The binding site on this phage tail terminator-like protein from Pseudomonas poses a mixed chemical problem. Its strands carry polar side chains beside hydrophobic ones, and its loops add aromatic rings, backbone groups and charges of both signs. A binder has to cover the nonpolar surface without leaving the polar groups unpaired.

Target sequence: MSQALIKRAFEAALEVYANDKALPVAYPGQAFERPSGMYLSCHAIPALTDSLTLEGDHRLYSGTFQINVIFPAGDGTGDGDEIAQELADHFPLNARFGAVGVQVMTPMSIVAPIITDGLISIPASFSYRLDTN

Starting minibinder, 87 residues: STMTATVIAVENGEEKEQEIELDEDGEIIEFDFDANEFDFKKNFFWVPFDIGGNLLAFLIEANSLEELLDLIQQIAKQLAEQFFKNQ

Predicted starting complex, target first:
């Protein structure tokens, strides 16, 4: 299913960045043990509008890929803000990922931090699109 | 302007979802939540929020229904501030 391939393409790209920065990543459906420091989580949010053409020979896959930068509160947000900006640079507008060639359709949007129980989360997301014939 | 949070859990290979409705201040107004359908021995829940059409998802660590709802409330209030501010 093309949404599963899209999800894997973005997760693979995120893993490349995360390994380079030695950052743990919580992937959907996988066991994860929260570290004491900074980590990432990610979520692919498929759009409901997988429009079927009347002929069934063209398909549009779209949605949002979100990454959260999660770190302990108390030392400000500077390191988290830097990682969020680097993620935005890693997934630039118009870039294509995976063998499927899914395309980033918006610049990564970085949302104001969410603070819960001593943790800060910075949500960062972009829209994606894949047309197939 | 309304907000919903969907609690997603996988148990025995089956995905289960329960929806929580929140008002524009981020206060829980209604949920049809059967705590018996979720295994709170698991530490993590995936929770997408729909904030007036804006979709954001969070990984929430919780060991009880009360803790899960409290964390959802905390997140929702901050999201309401960001997306519904100046109403």
């Amino acid at each position: 299913m093309s949404q599963a391939l899209i999800k894997r393409a973005f997760e693979a790209a995120l893993e490349v960045y995360a390994n380079d920065k030695a950052l743990p990543v919580a992937y959907p459906g996988q066991a994860f043990e929260r570290p004491s420091g900074m980590y990432l989580s990610c979520h692919a949010i498929p759009a409901l509008t997988d429009s079927l053409t009347l002929e069934g020979d063209h398909r549009l896959y779209s949605g949002t890929f979100q990454i959260n930068v999660i770190f302990p509160a108390g030392d400000g947000t500077g390191d988290g803000d830097e990682i969020a900006q680097e993620l935005a640079d890693h997934f630039p507008l118009n870039a294509r990922f995976g063998a499927v060639g899914v395309q980033v359709m918006t610049p990564m949007s970085i949302v104001a931090p969410i603070i819960t129980d001593g943790l800060i989360s910075i949500p960062a997301s972009f829209s994606y699109r894949l047309d197939t014939n | 302007s309304t907000m919903t949070a969907t609690v997603i859990a996988v148990e025995n290979g089956e995905e289960k979802e329960q929806e929580i409705e929140l008002d524009e201040d981020g206060e829980i107004i209604e949920f049809d939540f059967d705590a018996n359908e979720f295994d709170f021995k698991k530490n993590f829940f995936w929770v997408p929020f729909d904030i007036g059409g804006n979709l954001l998802a969070f990984l929430i660590e919780a060991n009880s229904l009360e803790e899960l709802l409290d964390l959802i409330q905390q997140i929702a209030k901050q999201l309401a501030e960001q997306f519904f501010k100046n109403q």

All structures here were modeled, so every effect on binding is a prediction rather than a measurement.

In the starting design, strand 4 of the binder crossed the target's strands, with the backbone at binder A57 hydrogen-bonded to target Q66 and N68. Strand 3 reached target F32 and H43, and helix 1 lay along target V111 to T116. Mutations always refer to the binder, and each variant was built on and compared with the running best.

Q82→R, in helix 1, improved predicted binding. The glutamine had contacted target A112 and hydrogen-bonded to its backbone. Arginine kept both interactions and also bonded to the backbone of target P113, plausibly because its longer side chain can offer hydrogens to neighboring carbonyls. Elsewhere, binder V10 and W46 gained contact with target G29 and Y27, while binder L56 drew away from target Q66. This variant became the running best.

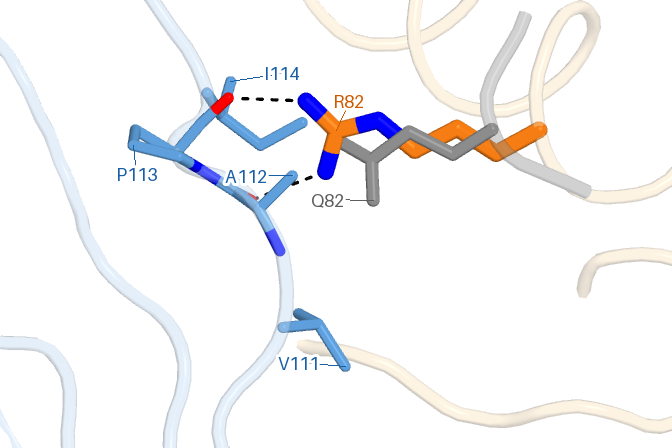
Q82→R beside target A112 and P113, with the old side chain in gray, the new one in orange and target residues in blue. Here and below, any dashes link polar atoms that lie close in one sampled model; some don't hold up in repeat predictions, and the text doesn't count them.

The combination of F44→Y in strand 3 with L59→I and E61→H in strand 4 had a negative predicted effect. Y44 stayed against target F32 and bonded to the backbone of target Q30, but no longer reached target R34. I59 met target S41 as leucine had. H61 exchanged a salt bridge with R34 for simple contact and a hydrogen bond to target Y39. Losing the charge pair may have mattered, but no mutation was isolated.

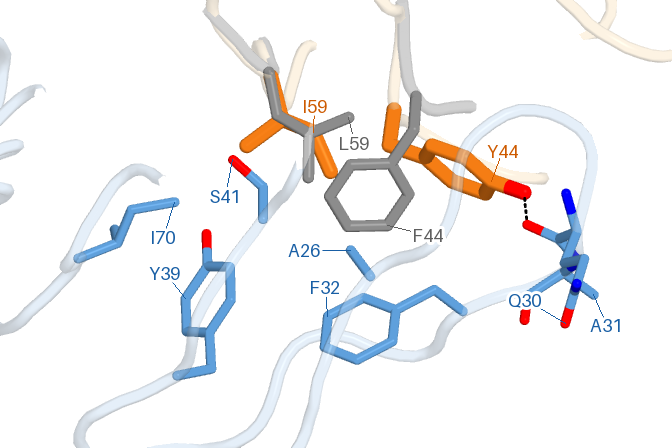
L59→I and F44→Y with target Q30, F32, Y39 and S41.

With F44→Y, L56→I and A57→K, predicted binding was much weaker, and the complex could not be modeled with confidence. Binder F44 had contacted target F32 and R34, L56 had only grazed the target, and A57 had sat against target H43. A long, charged lysine may not fit at this backbone-bonded position, although the other mutations could have contributed.

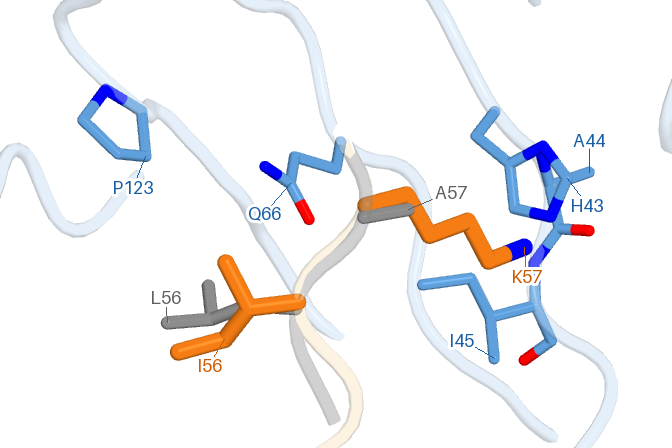
A57→K and L56→I near target H43, I45, Q66 and P123, with the variant laid onto the earlier design's pose.

L71→K, in helix 1, left predicted binding essentially unchanged. Leucine had touched target T116, whereas lysine lay against target D117 without forming a salt bridge. One contact apparently substituted for another, and the running best was retained.

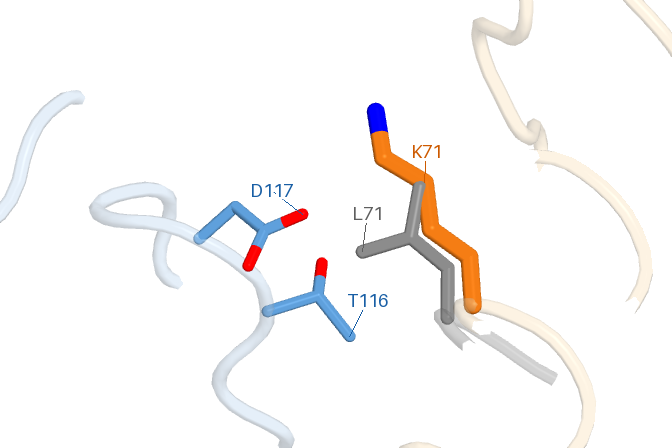
L71→K beside target T116 and D117.

V10→S in strand 1, together with A57→P and F58→I in strand 4, was computed to be strongly unfavorable. No reliable binding arrangement emerged. Proline lacks the amide hydrogen that a strand uses for backbone bonding, which made position 57 a likely cause. The variant also removed the valine beside target G29 and the aromatic ring that had covered target I114 and P123.

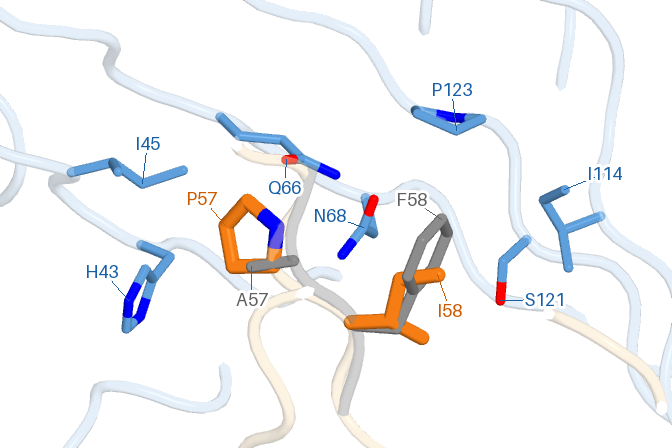
A57→P and F58→I near target H43, Q66, N68, I114 and P123, with the variant laid onto the earlier design's pose.

Predicted binding was stronger with F44→Q, E61→F and I72→A. Binder F44 had rested on target F32 and R34. Its replacement, Q44, touched target A31 and hydrogen-bonded to the backbone of target Q30 and F32. F61 gave up the salt bridge to R34 but contacted that arginine along with target F32 and Y39. Position 72, in helix 1, made no lasting contact in either form. The polar and aromatic roles had in effect traded places, which may have suited this loop better, although no mutation could be credited alone. All three were carried forward.

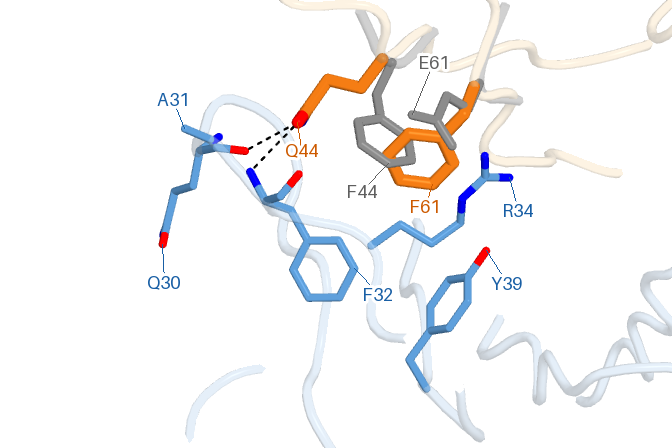
F44→Q and E61→F with target Q30, A31, F32, R34 and Y39.

For I51→V, L71→K and the reversion R82→Q, the predicted effect was positive. Position 51, in strand 3, stayed out of steady contact. Binder L71 by now touched target D117, and K71 added a salt bridge to it, while a close approach between binder D70 and the like-charged D117 disappeared. Q82 kept the backbone bond to target A112 but lost that to P113. Binder Q44 and L56 gained contact with target F32 and P123, and binder F61 lost target F32 and Y39. Better charge pairing is a plausible explanation, but L71→K alone had been neutral in the earlier background, so any benefit probably depended on context. This variant became the running best.

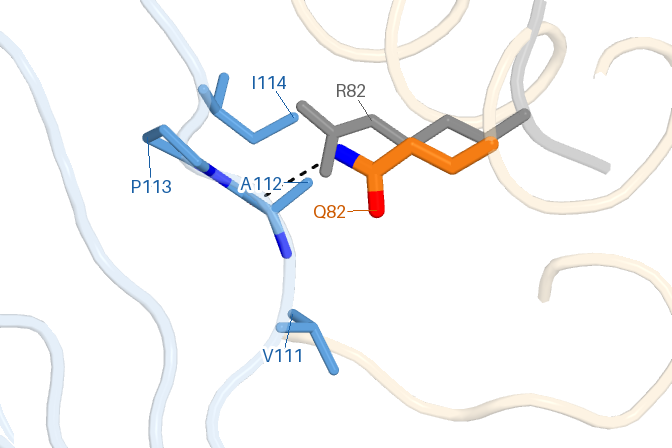
R82→Q beside target A112, P113 and I114.

L59→Q reduced predicted binding. Leucine had rested against target S41, whereas glutamine only brushed it and target A26, F32, Y39, H43 and I70. These surroundings are largely nonpolar or aromatic, and the amide probably found no partner to repay its loss of water.

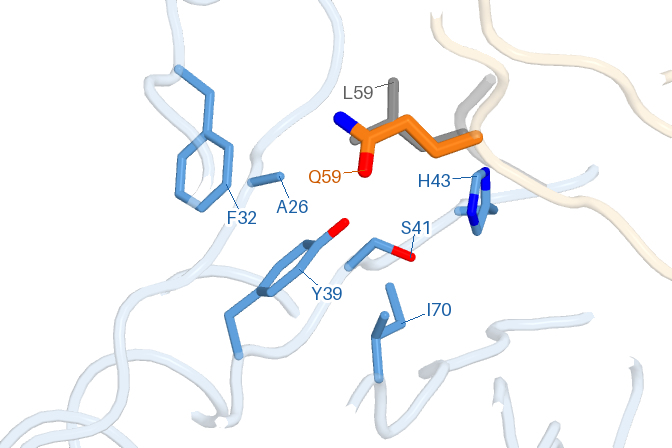
L59→Q among target A26, F32, Y39, S41, H43 and I70.

I75→W, in helix 1, was computed to be unfavorable. Tryptophan kept the isoleucine's contacts with target I114 and T116 and extended to target S121, while binder F58 gained target N68. Further along the helix, however, binder Q78 and Q82 lost side-chain packing with target I115 and A112. The larger ring may have shifted the helix against the loop.

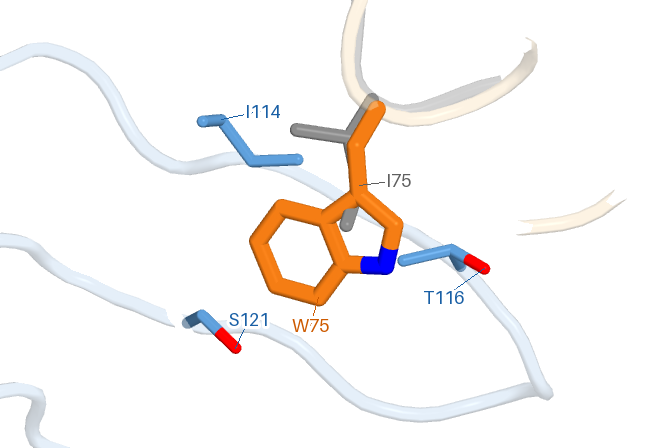
I75→W with target I114, T116 and S121.

Predicted binding was weaker with N36→S, L55→P and L59→D. Loop position 36 had no stable contact before or after, and P55 still touched target I45. D59 replaced leucine's packing against target S41 with a hydrogen bond. Binder Q44 also lost its hold on target F32, and binder W46 lost target A26. A carboxylate in largely nonpolar surroundings and a proline in strand 4 were both possible liabilities.

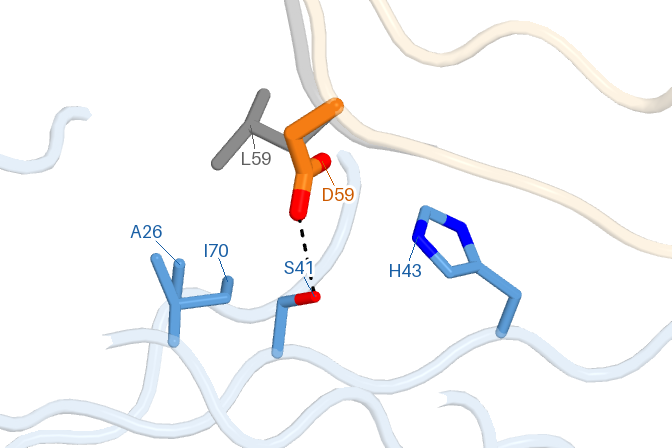
L59→D near target A26, S41, H43 and I70.

V10→D, A57→V and F61→E together had a strongly negative predicted effect. D10 lost the valine's contact with target G29, and binder Q44 no longer packed against target F32. Yet V57 kept its backbone bonds and added target I45, and E61 restored the salt bridge with target R34. Those gains evidently did not compensate, and the individual costs could not be separated.

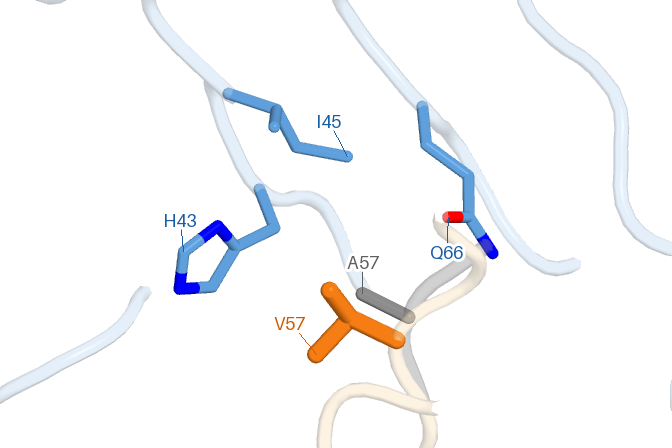
A57→V with target H43, I45 and Q66.

The set W46→L, L56→H and F58→Q greatly reduced predicted binding. In strand 3, tryptophan had spanned target A26, Y27, P28 and H43, of which leucine reached only H43. Q58 traded the ring's contacts with target I114 and P123 for a hydrogen bond to target S121, while H56 preserved contact with P123. The loss of broad aromatic surfaces was the likeliest cause, though neither ring was removed alone.

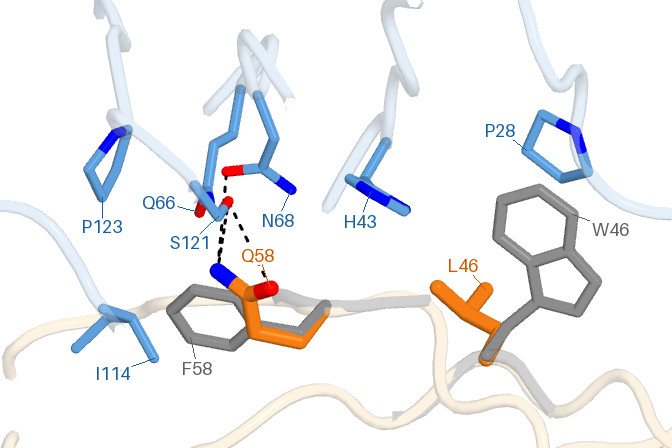
W46→L and F58→Q with target P28, H43, I114, S121 and P123.

On its own, A57→I weakened predicted binding. Isoleucine retained the backbone bonds and the contact with target H43, and added target I45. Nearby contacts shifted: binder L56 and I75 lost target P123 and T116, while binder W46 and K71 gained target S41 and T116. Extra bulk may have unsettled the fit, consistent with the lower standing of the lysine, proline and valine variants.

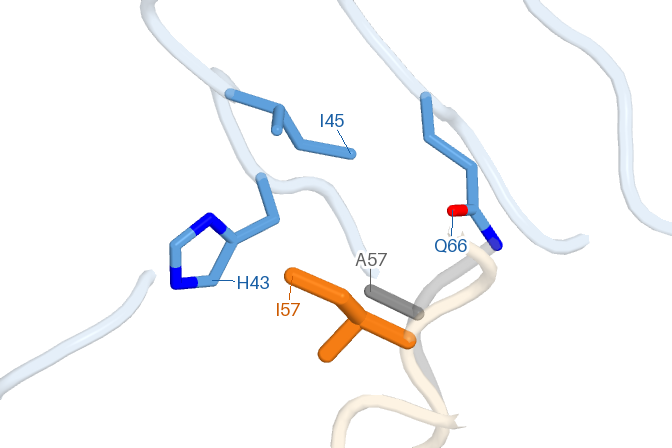
A57→I with target H43, I45 and Q66.

L59→F, combined with Q74→L and L79→T in helix 1, was computed to be highly unfavorable. F59 contacted target A26 and F32 in place of S41. L74 made firmer contact with target T116 than glutamine had, but T79 scarcely reached target I114, which leucine had covered. Thinner hydrophobic cover there and a poorly fitting ring at position 59 could each have contributed.

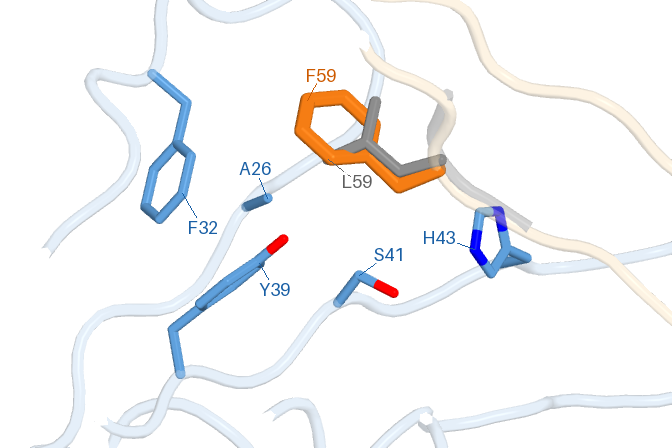
L59→F among target A26, F32, Y39, S41 and H43.

The predicted effect of F61→Y was negative. Tyrosine kept the contact with target R34 and added a hydrogen bond to the backbone of target F32, while binder V10 lost target G29. These small changes did not clearly explain the outcome.

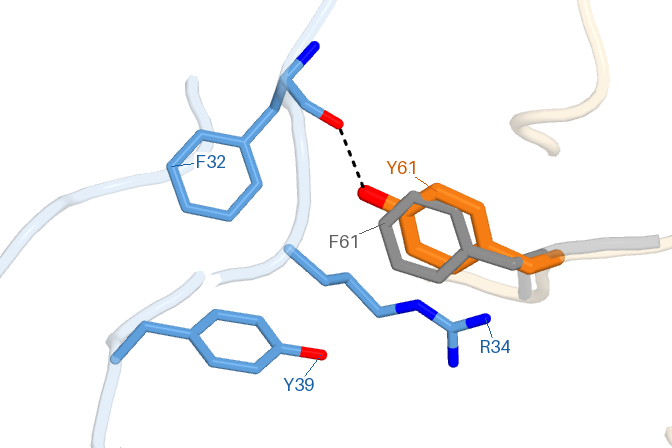
F61→Y with target F32, R34 and Y39.

With L59→I, K71→H and Q78→M, predicted binding was far weaker. I59 made only glancing contacts, including with target S41, and H71 lost the salt bridge to target D117. In helix 1, M78 still touched target I114 and I115 but could not reproduce glutamine's bond to the I115 backbone. Binder I75 and L79 also lost I114, suggesting that the helix had loosened without its polar anchors.

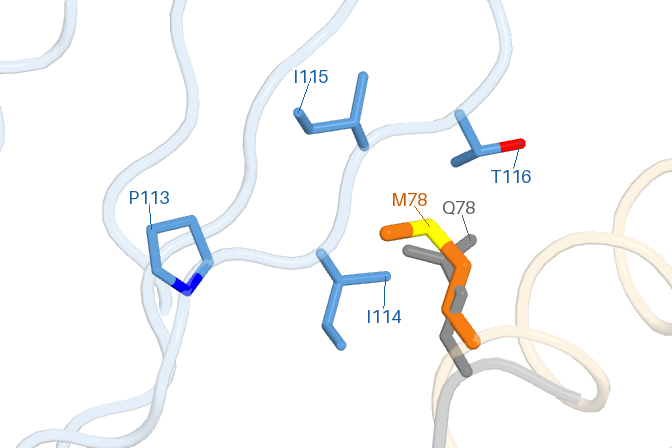
Q78→M with target I114, I115 and T116.

The best design overall was the one produced by I51→V, L71→K and R82→Q. It differed from the start by F44→Q, I51→V, E61→F, L71→K and I72→A. Its predicted binding was much stronger than that of the starting design, and its interface was modeled with confidence.

Final sequence: STMTATVIAVENGEEKEQEIELDEDGEIIEFDFDANEFDFKKNQFWVPFDVGGNLLAFLIFANSLEELLDKAQQIAKQLAEQFFKNQ

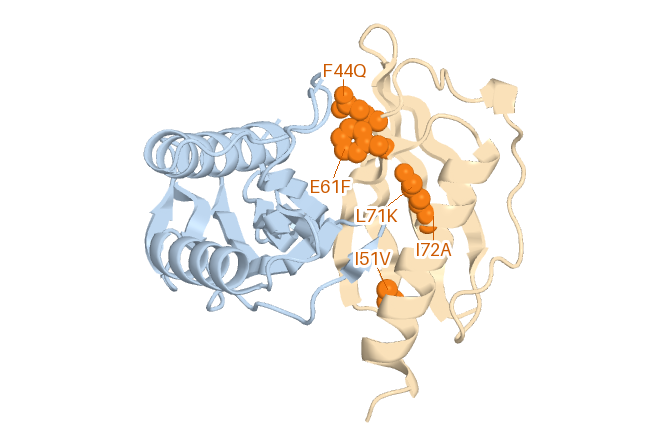
The final complex, with the target in pale blue, the binder in pale orange and side chains that differ from the start as orange spheres.

Against this target, the predictions favor a binder strand with a small alanine at position 57, backbone-bonded to target Q66 and N68, and leucine at 59 against target S41. They favor aromatic cover from binder W46 over target A26 to P28 and H43, and from binder F58 over target I114 and P123, with aliphatic I75 and L79 completing the packing around I114. At the edges, the favored combination places binder Q44, Q78 and Q82 on the backbone of target F32, I115 and A112, binder F61 against target R34, and binder K71 against target D117. Many of these preferences rest on mutations made together. Single mutations argue most directly against added bulk at 57 or 75, a polar amide at 59 and tyrosine at 61, while the combined variants also caution against proline in strand 4 and against giving up aromatic packing for an extra hydrogen bond.